Designing a minibinder against a Nitrososphaera output domain-containing protein

The target is an output domain-containing protein from Nitrososphaera, and the sequence used here may be a single domain of it. Its binding site is mostly helical, combining hydrophobic side chains with several acidic residues and a lysine.

Target sequence: MVDAETLAEAILDSLKEIFGPPVFHSLMELIAEDYLGEMDARTAIIERPDLFERAFVGLLGEAGKKILADICEGLCAEFLLDENAADLKTGDLAECMAIIIPKS

The starting design is a helical minibinder of 63 residues: MSELLKEVAERVMEKAKKLGEEAREGLKRFIEILADMYENGEIDDEDLEHLERAMKRIIKKLQ

All structures here are computed, and every outcome comes from comparing predicted interfaces, with nothing measured. Each round mutates the parent sequence, meaning the best design so far. Mutated residues always belong to the binder, and the partners they contact belong to the target.

Round 1. Phenylalanine 30, which rests against the target's Phe19 and Leu60 from helix 2, is mutated to lysine. By the model, the mutant is far less likely to bind. No reliable bound arrangement emerges, probably because a charged amine is a poor substitute for an aromatic ring in a hydrophobic patch.

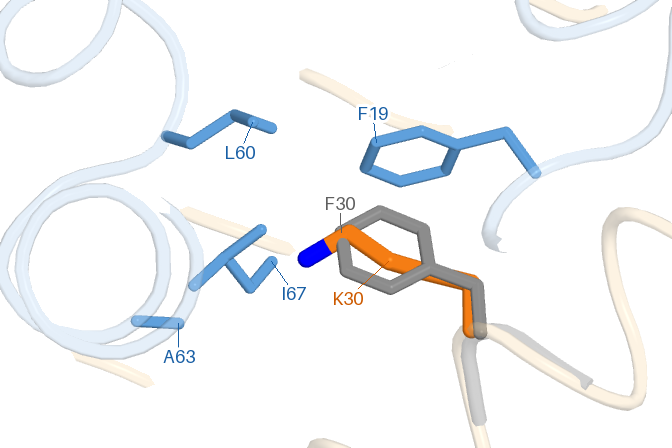
Phenylalanine 30 (gray) to lysine (orange), with target residues Phe19, Leu60, Ala63 and Ile67 in blue. Each close-up shows one of several predicted models, with close polar atoms joined by dashes; the description keeps to bonds found in a majority of the models.

Round 2. Methionine 37 to glutamate changes a helix 2 residue that lies against the target's Ala63 and Lys66. This is expected to reduce affinity. Glu37 still touches Lys66 but forms no salt bridge and leaves Ala63, suggesting that a nearby opposite charge does not repay the lost packing.

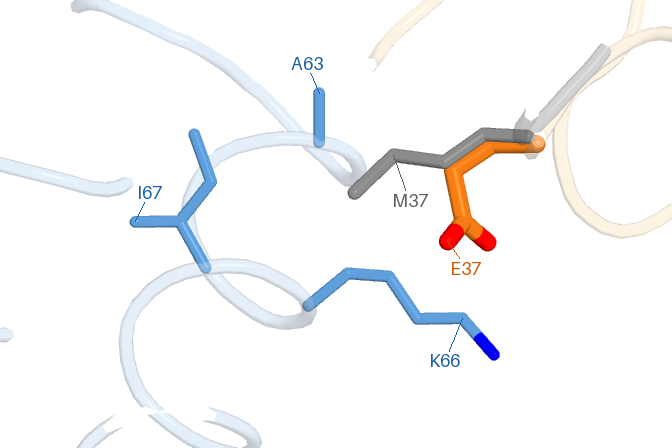
Methionine 37 to glutamate, beside target Ala63, Lys66 and Ile67.

Round 3. In helix 3, leucine 51, which contacts the target's Leu60 and Ala63, becomes glutamine. The model makes binding less likely. Gln51 keeps Leu60 and hydrogen-bonds to its backbone but loses Ala63. The binder's Phe30 gains Ala63 and Ile67, while its Ile58 loses Leu30. Burying a polar amide may cost more than the new bond returns.

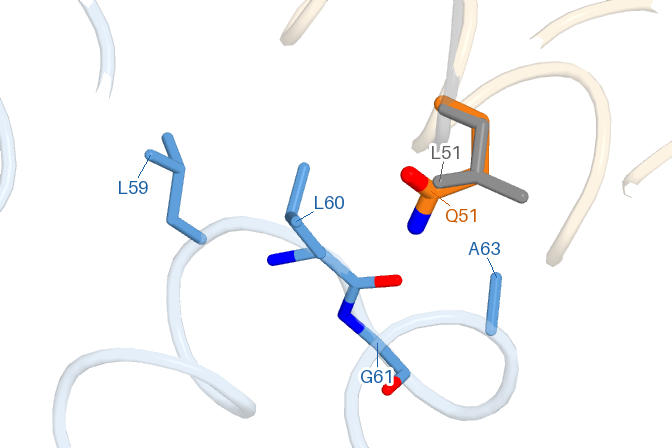
Leucine 51 to glutamine, with target Leu59, Leu60, Gly61 and Ala63.

Round 4. Glutamate 22 to lysine and alanine 23 to histidine are made together in helix 2. Both original residues touch the target's Pro22, and Glu22 also meets Pro21. A large loss of affinity is expected. The model cannot place the binder with confidence. Histidine may crowd the proline, but either mutation could be responsible.

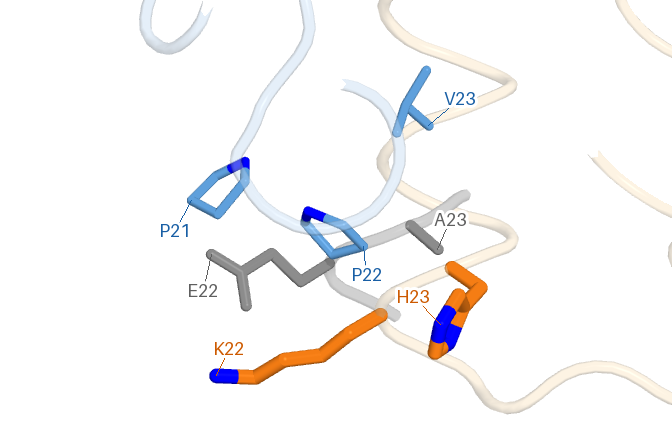
Glutamate 22 to lysine and alanine 23 to histidine, near target Pro21, Pro22 and Val23.

Round 5. Isoleucine 43, a loop residue lying against the target's Glu62 and Ala63, is changed to arginine. Predicted affinity falls. Arg43 only grazes those residues, so lost packing is a plausible cause, even though the binder's Lys61 gains a salt bridge to Glu29.

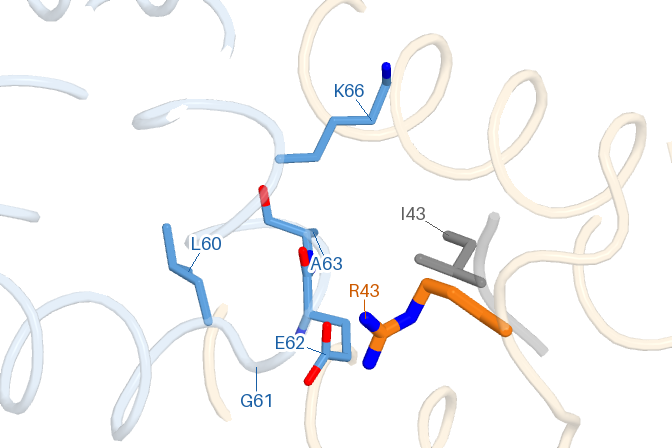
Isoleucine 43 to arginine, near target Glu62, Ala63 and Lys66.

Round 6. Glutamate 42 to arginine reverses a loop charge in faint contact with the target's Glu62 and Lys66. The result is less likely to bind, by the model. Arg42 retains only the faint Glu62 contact. An attraction toward Lys66 may have become a repulsion.

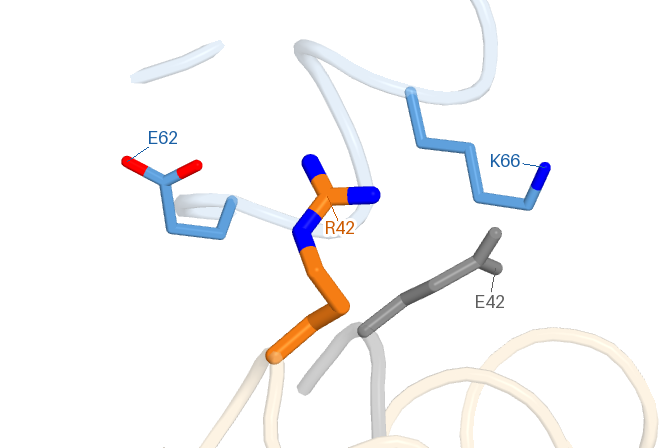
Glutamate 42 to arginine, with target Glu62 and Lys66.

Round 7. Glutamate 22 to tryptophan is paired with arginine 29 to histidine in helix 2. Glu22 covers the target's Pro21 and Pro22, and Arg29 hydrogen-bonds to the backbone of its Ile18. Expected affinity is about the same, and the parent sequence stays. Trp22 keeps both prolines, while His29 keeps the bond and also leans on Ile18. The preserved contacts may explain the tolerance.

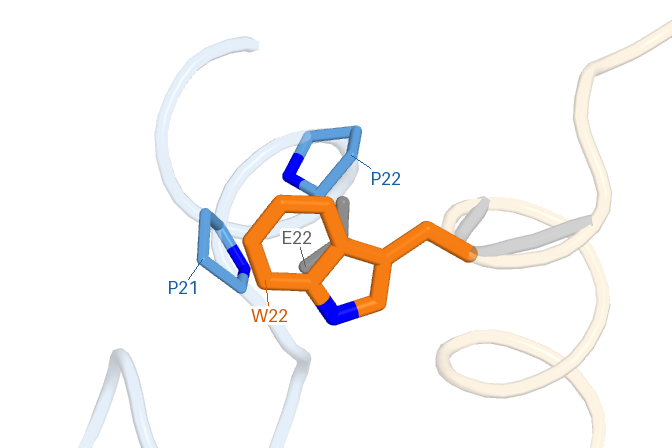
Glutamate 22 to tryptophan, beside target Pro21 and Pro22.

Round 8. Arginine 57 in helix 3 touches the target's Leu30 and forms a salt bridge with its Asp34. Mutating it to tyrosine is expected to reduce affinity greatly. The prediction yields no dependable complex. Tyrosine removes the charge, and its rigid ring may fit poorly where a flexible chain lay.

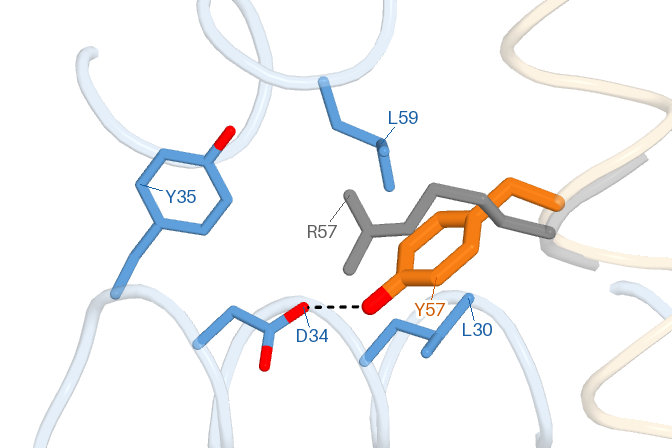
Arginine 57 to tyrosine, with target Leu30, Asp34, Tyr35 and Leu59.

Round 9. Methionine 37 to leucine puts a branched side chain at the position touching the target's Ala63 and Lys66. The model finds binding about equally likely, so methionine stays. Leu37 keeps both partners. Elsewhere the binder's Ile33 gains Ile67, but its His50 loses a hydrogen bond to the Gly58 backbone, its Ala54 leaves Leu59 and its Ile58 leaves Leu30. These shifts may offset one another.

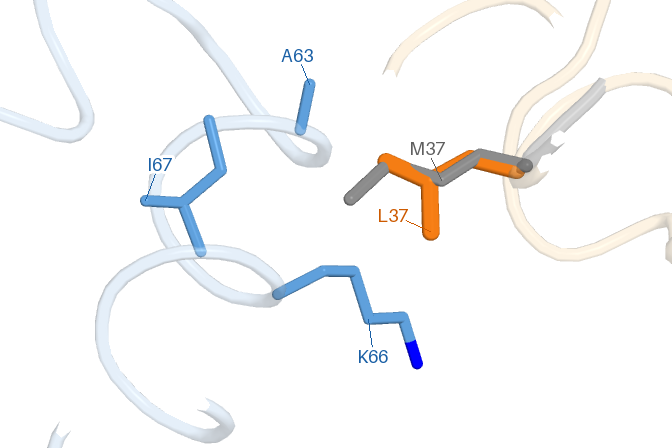
Methionine 37 to leucine, beside target Ala63, Lys66 and Ile67.

Round 10. Arginine 57, the partner of the target's Leu30 and Asp34, becomes isoleucine. Modelled binding is less likely. Ile57 touches Leu30 but cannot pair with Asp34. The binder's Ile58 shifts from Leu30 to the target's Leu27, and its Ala54 loses Leu59. Hydrophobic contact alone apparently cannot replace the positive charge.

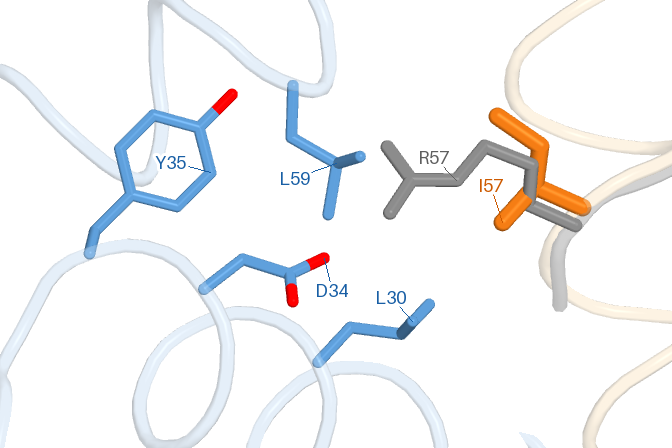
Arginine 57 to isoleucine, near target Leu30 and Asp34.

Round 11. Arginine 57 to glutamate reverses the charge facing the target's Leu30 and Asp34. The mutation is expected to reduce affinity. Glu57 keeps Leu30 but sits close to Asp34, where repulsion probably outweighs a new salt bridge from the binder's Lys61 to Glu29.

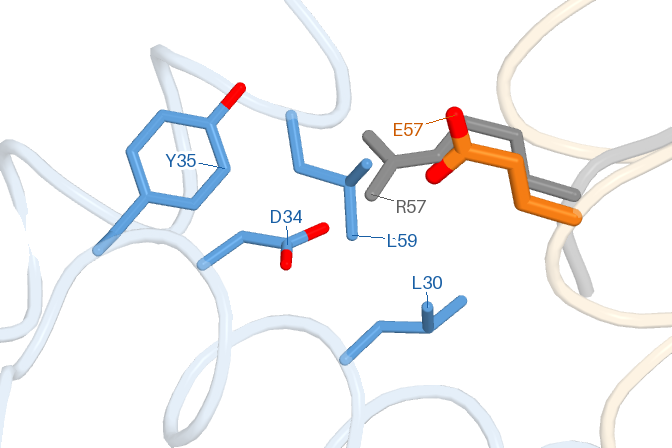
Arginine 57 to glutamate, near target Leu30 and Asp34.

Round 12. Leucine 62, near the end of helix 3 and against the target's Pro22, Val23 and Ser26, is mutated to methionine. This is expected to enhance affinity, and the mutant becomes the parent sequence. Met62 has the same partners, while the binder's His50 loses its bond to Gly58. The contacts do not explain the gain, though a flexible chain may fit more comfortably.

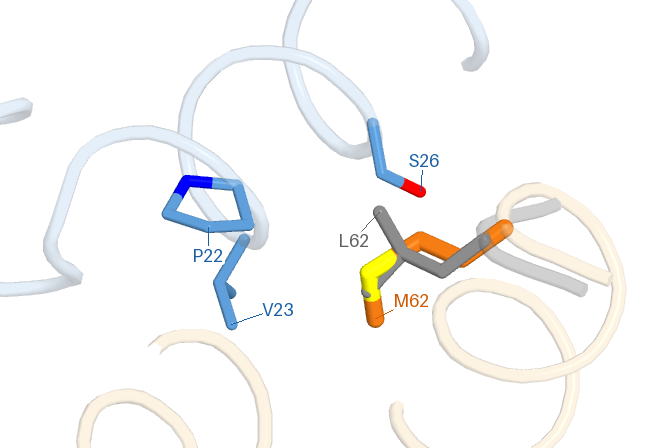
Leucine 62 to methionine, with target Pro22, Val23 and Ser26.

Round 13. Leucine 27 to phenylalanine enlarges a residue of the binder's helix 2 that touches the target's Val23. By the model, binding becomes less likely. Phe27 still meets Val23, but the binder's Ile58 and Lys61 lose their hold on Ser26, although Lys61 gains a salt bridge to Glu29. The ring may nudge helix 3 out of position.

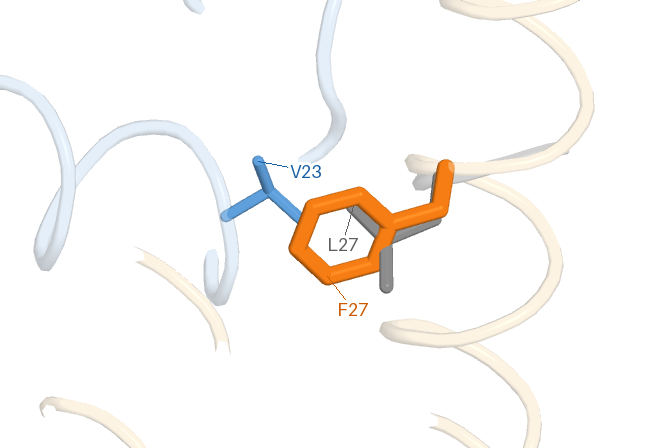
Leucine 27 to phenylalanine, beside target Val23.

Round 14. Arginine 29 to serine and methionine 37 to glutamine are combined. Arg29 bonds to the target's Ile18 backbone, and Met37 contacts its Ala63 and Lys66. The double mutant is more likely to bind, by the model, and both mutations enter the parent sequence. Ser29 scarcely reaches Ile18, Gln37 keeps both partners, and the binder's Ile33 gains Ile67. That added packing may help, but neither mutation can be credited alone.

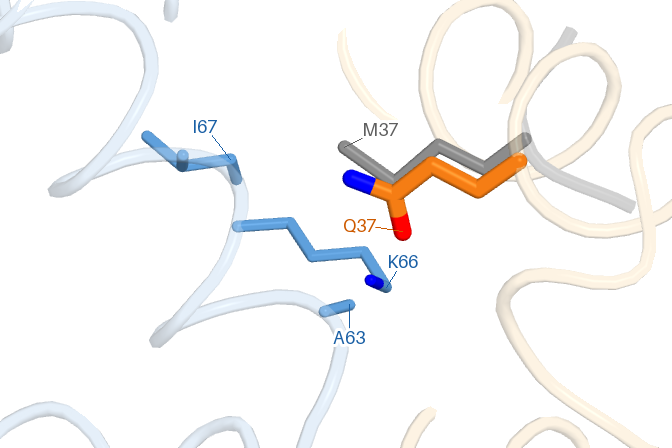
Methionine 37 to glutamine, beside target Ala63, Lys66 and Ile67.

Round 15. Glutamate 42, now resting against the target's Lys66, is shortened to aspartate. Predicted affinity hardly changes, and glutamate is retained. Asp42 only brushes Glu62 and Lys66. Together with round 6, this suggests that charge matters more here than close contact.

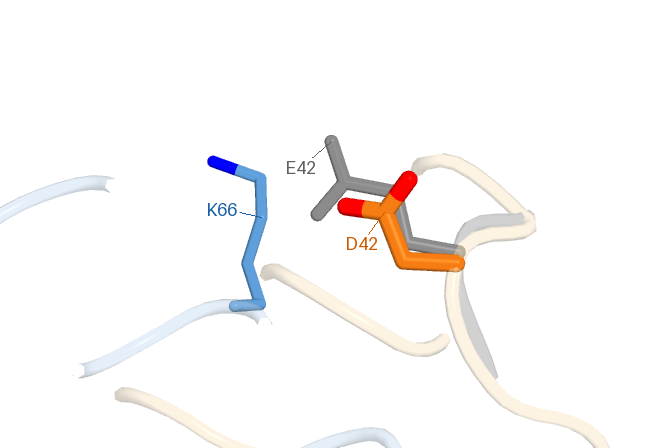
Glutamate 42 to aspartate, with target Lys66.

Round 16. Arginine 57, still salt-bridged to the target's Asp34, becomes lysine. The model rates binding about as likely as before, so the parent sequence stands. Lys57 lightly touches Leu30 and lacks the bridge. Since tyrosine, isoleucine and glutamate all fare worse, a positive charge near Asp34 seems more important than that particular pairing.

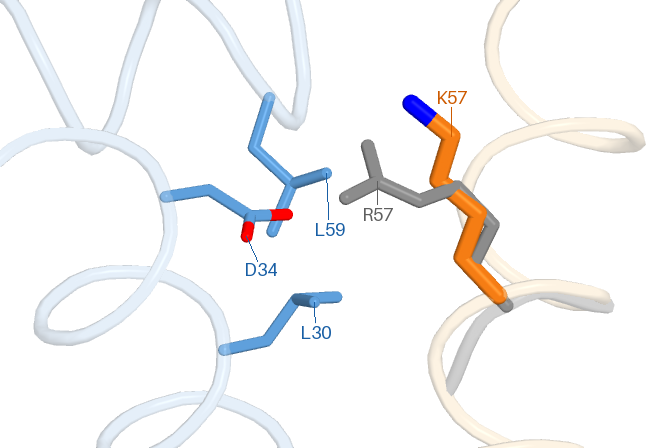
Arginine 57 to lysine, with target Leu30, Asp34 and Leu59.

Round 17. Isoleucine 58 to methionine alters a helix 3 residue that touches the target's Leu30 and hydrogen-bonds through its own backbone to Ser26. No clear change in affinity is expected, and isoleucine stays. Met58 contacts the target's Leu27 and Leu30 without that bond, and the binder's Lys61 leaves Glu29. The gain and losses may roughly cancel.

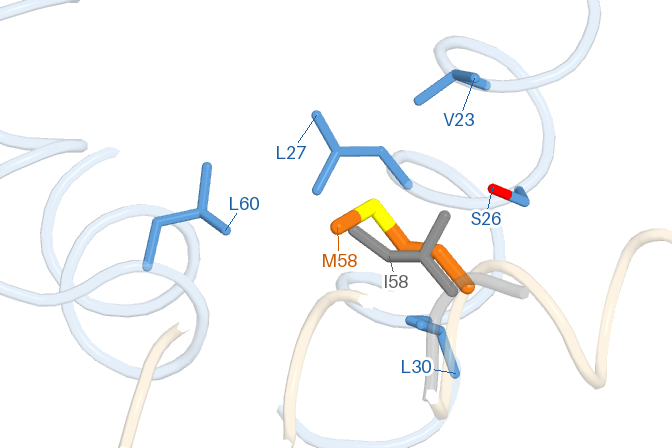
Isoleucine 58 to methionine, near target Ser26, Leu27 and Leu30.

Round 18. Leucine 51, against the target's Leu60 and Ala63, is changed to alanine. Enhanced affinity is predicted, and the mutation joins the parent sequence. Ala51 hardly touches Leu60, but the binder's Phe30 gains Ala63, its Asp47 meets Glu62, and its His50 regains the bond to Gly58. Meanwhile its Ile43 loses Ala63, and its Ile58 and Met62 lose Ser26. A small side chain may let the helices resettle without the burial cost suggested for glutamine.

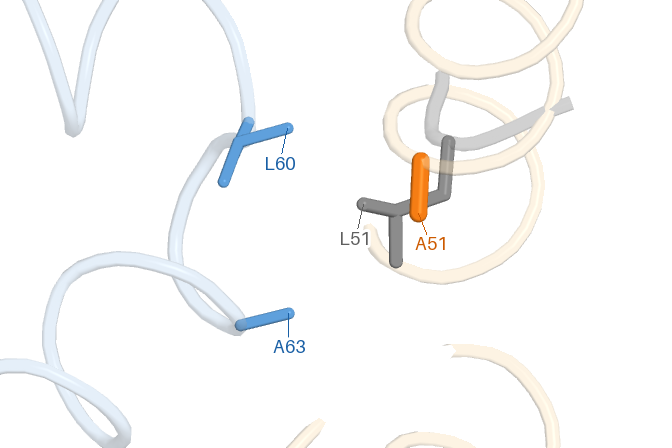
Leucine 51 to alanine, with target Leu60 and Ala63.

Round 19. Isoleucine 43, which now contacts only the target's Glu62, is mutated to histidine. The mutant is less likely to bind, by the model. His43 touches both Glu62 and Ala63, but the binder's Gln37 loses a hydrogen bond to the Ala63 backbone. The ring may gain its contact at the expense of a more useful one.

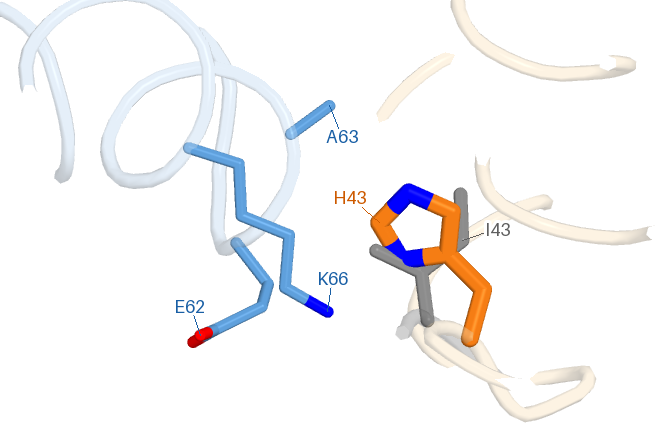
Isoleucine 43 to histidine, with target Glu62, Ala63 and Lys66.

The best design is the parent sequence from round 18, carrying arginine 29 to serine, methionine 37 to glutamine, leucine 51 to alanine and leucine 62 to methionine. By the model, it is far more likely to bind than the starting design, and its interface is predicted with confidence.

Final sequence: MSELLKEVAERVMEKAKKLGEEAREGLKSFIEILADQYENGEIDDEDLEHAERAMKRIIKKMQ

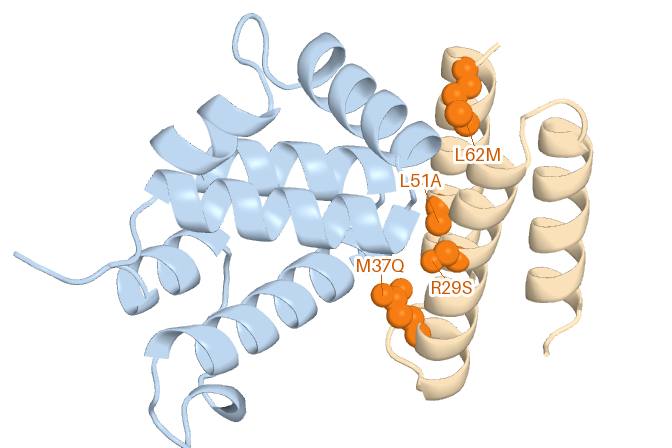
The final complex, with the target pale blue, the binder pale orange and the side chains that differ from the start as orange spheres.

The predictions favor a hydrophobic center built on the binder's Phe30, which meets the target's Phe19, Leu60, Ala63 and Ile67. Nearby, the binder's Ile33 and Ala54 add packing, while its His50 bonds to the backbone of Gly58 and Leu59 and its Ser29, in the final complex, to that of Ile18. None of these supporting positions is tested alone. At binder position 51, alanine is preferred to leucine. Position 37 accepts uncharged side chains that reach both Ala63 and Lys66, with glutamine favored in the company of Ser29.

Along the target helix running from Pro21 to Asp34, the predictions favor methionine at binder position 62, leucine at 27, isoleucine or methionine at 58, and arginine or lysine at 57. The binder's Lys61 adds a salt bridge to Glu33. In the binder's loop, they favor an acidic residue at 42, near the target's Lys66, and isoleucine at 43.

The largest predicted losses come from lysine at binder position 30, tyrosine at 57, and lysine at 22 combined with histidine at 23. The model also disfavors phenylalanine at 27, glutamate at 37, arginine at 42, arginine or histidine at 43, glutamine at 51, and isoleucine or glutamate at 57.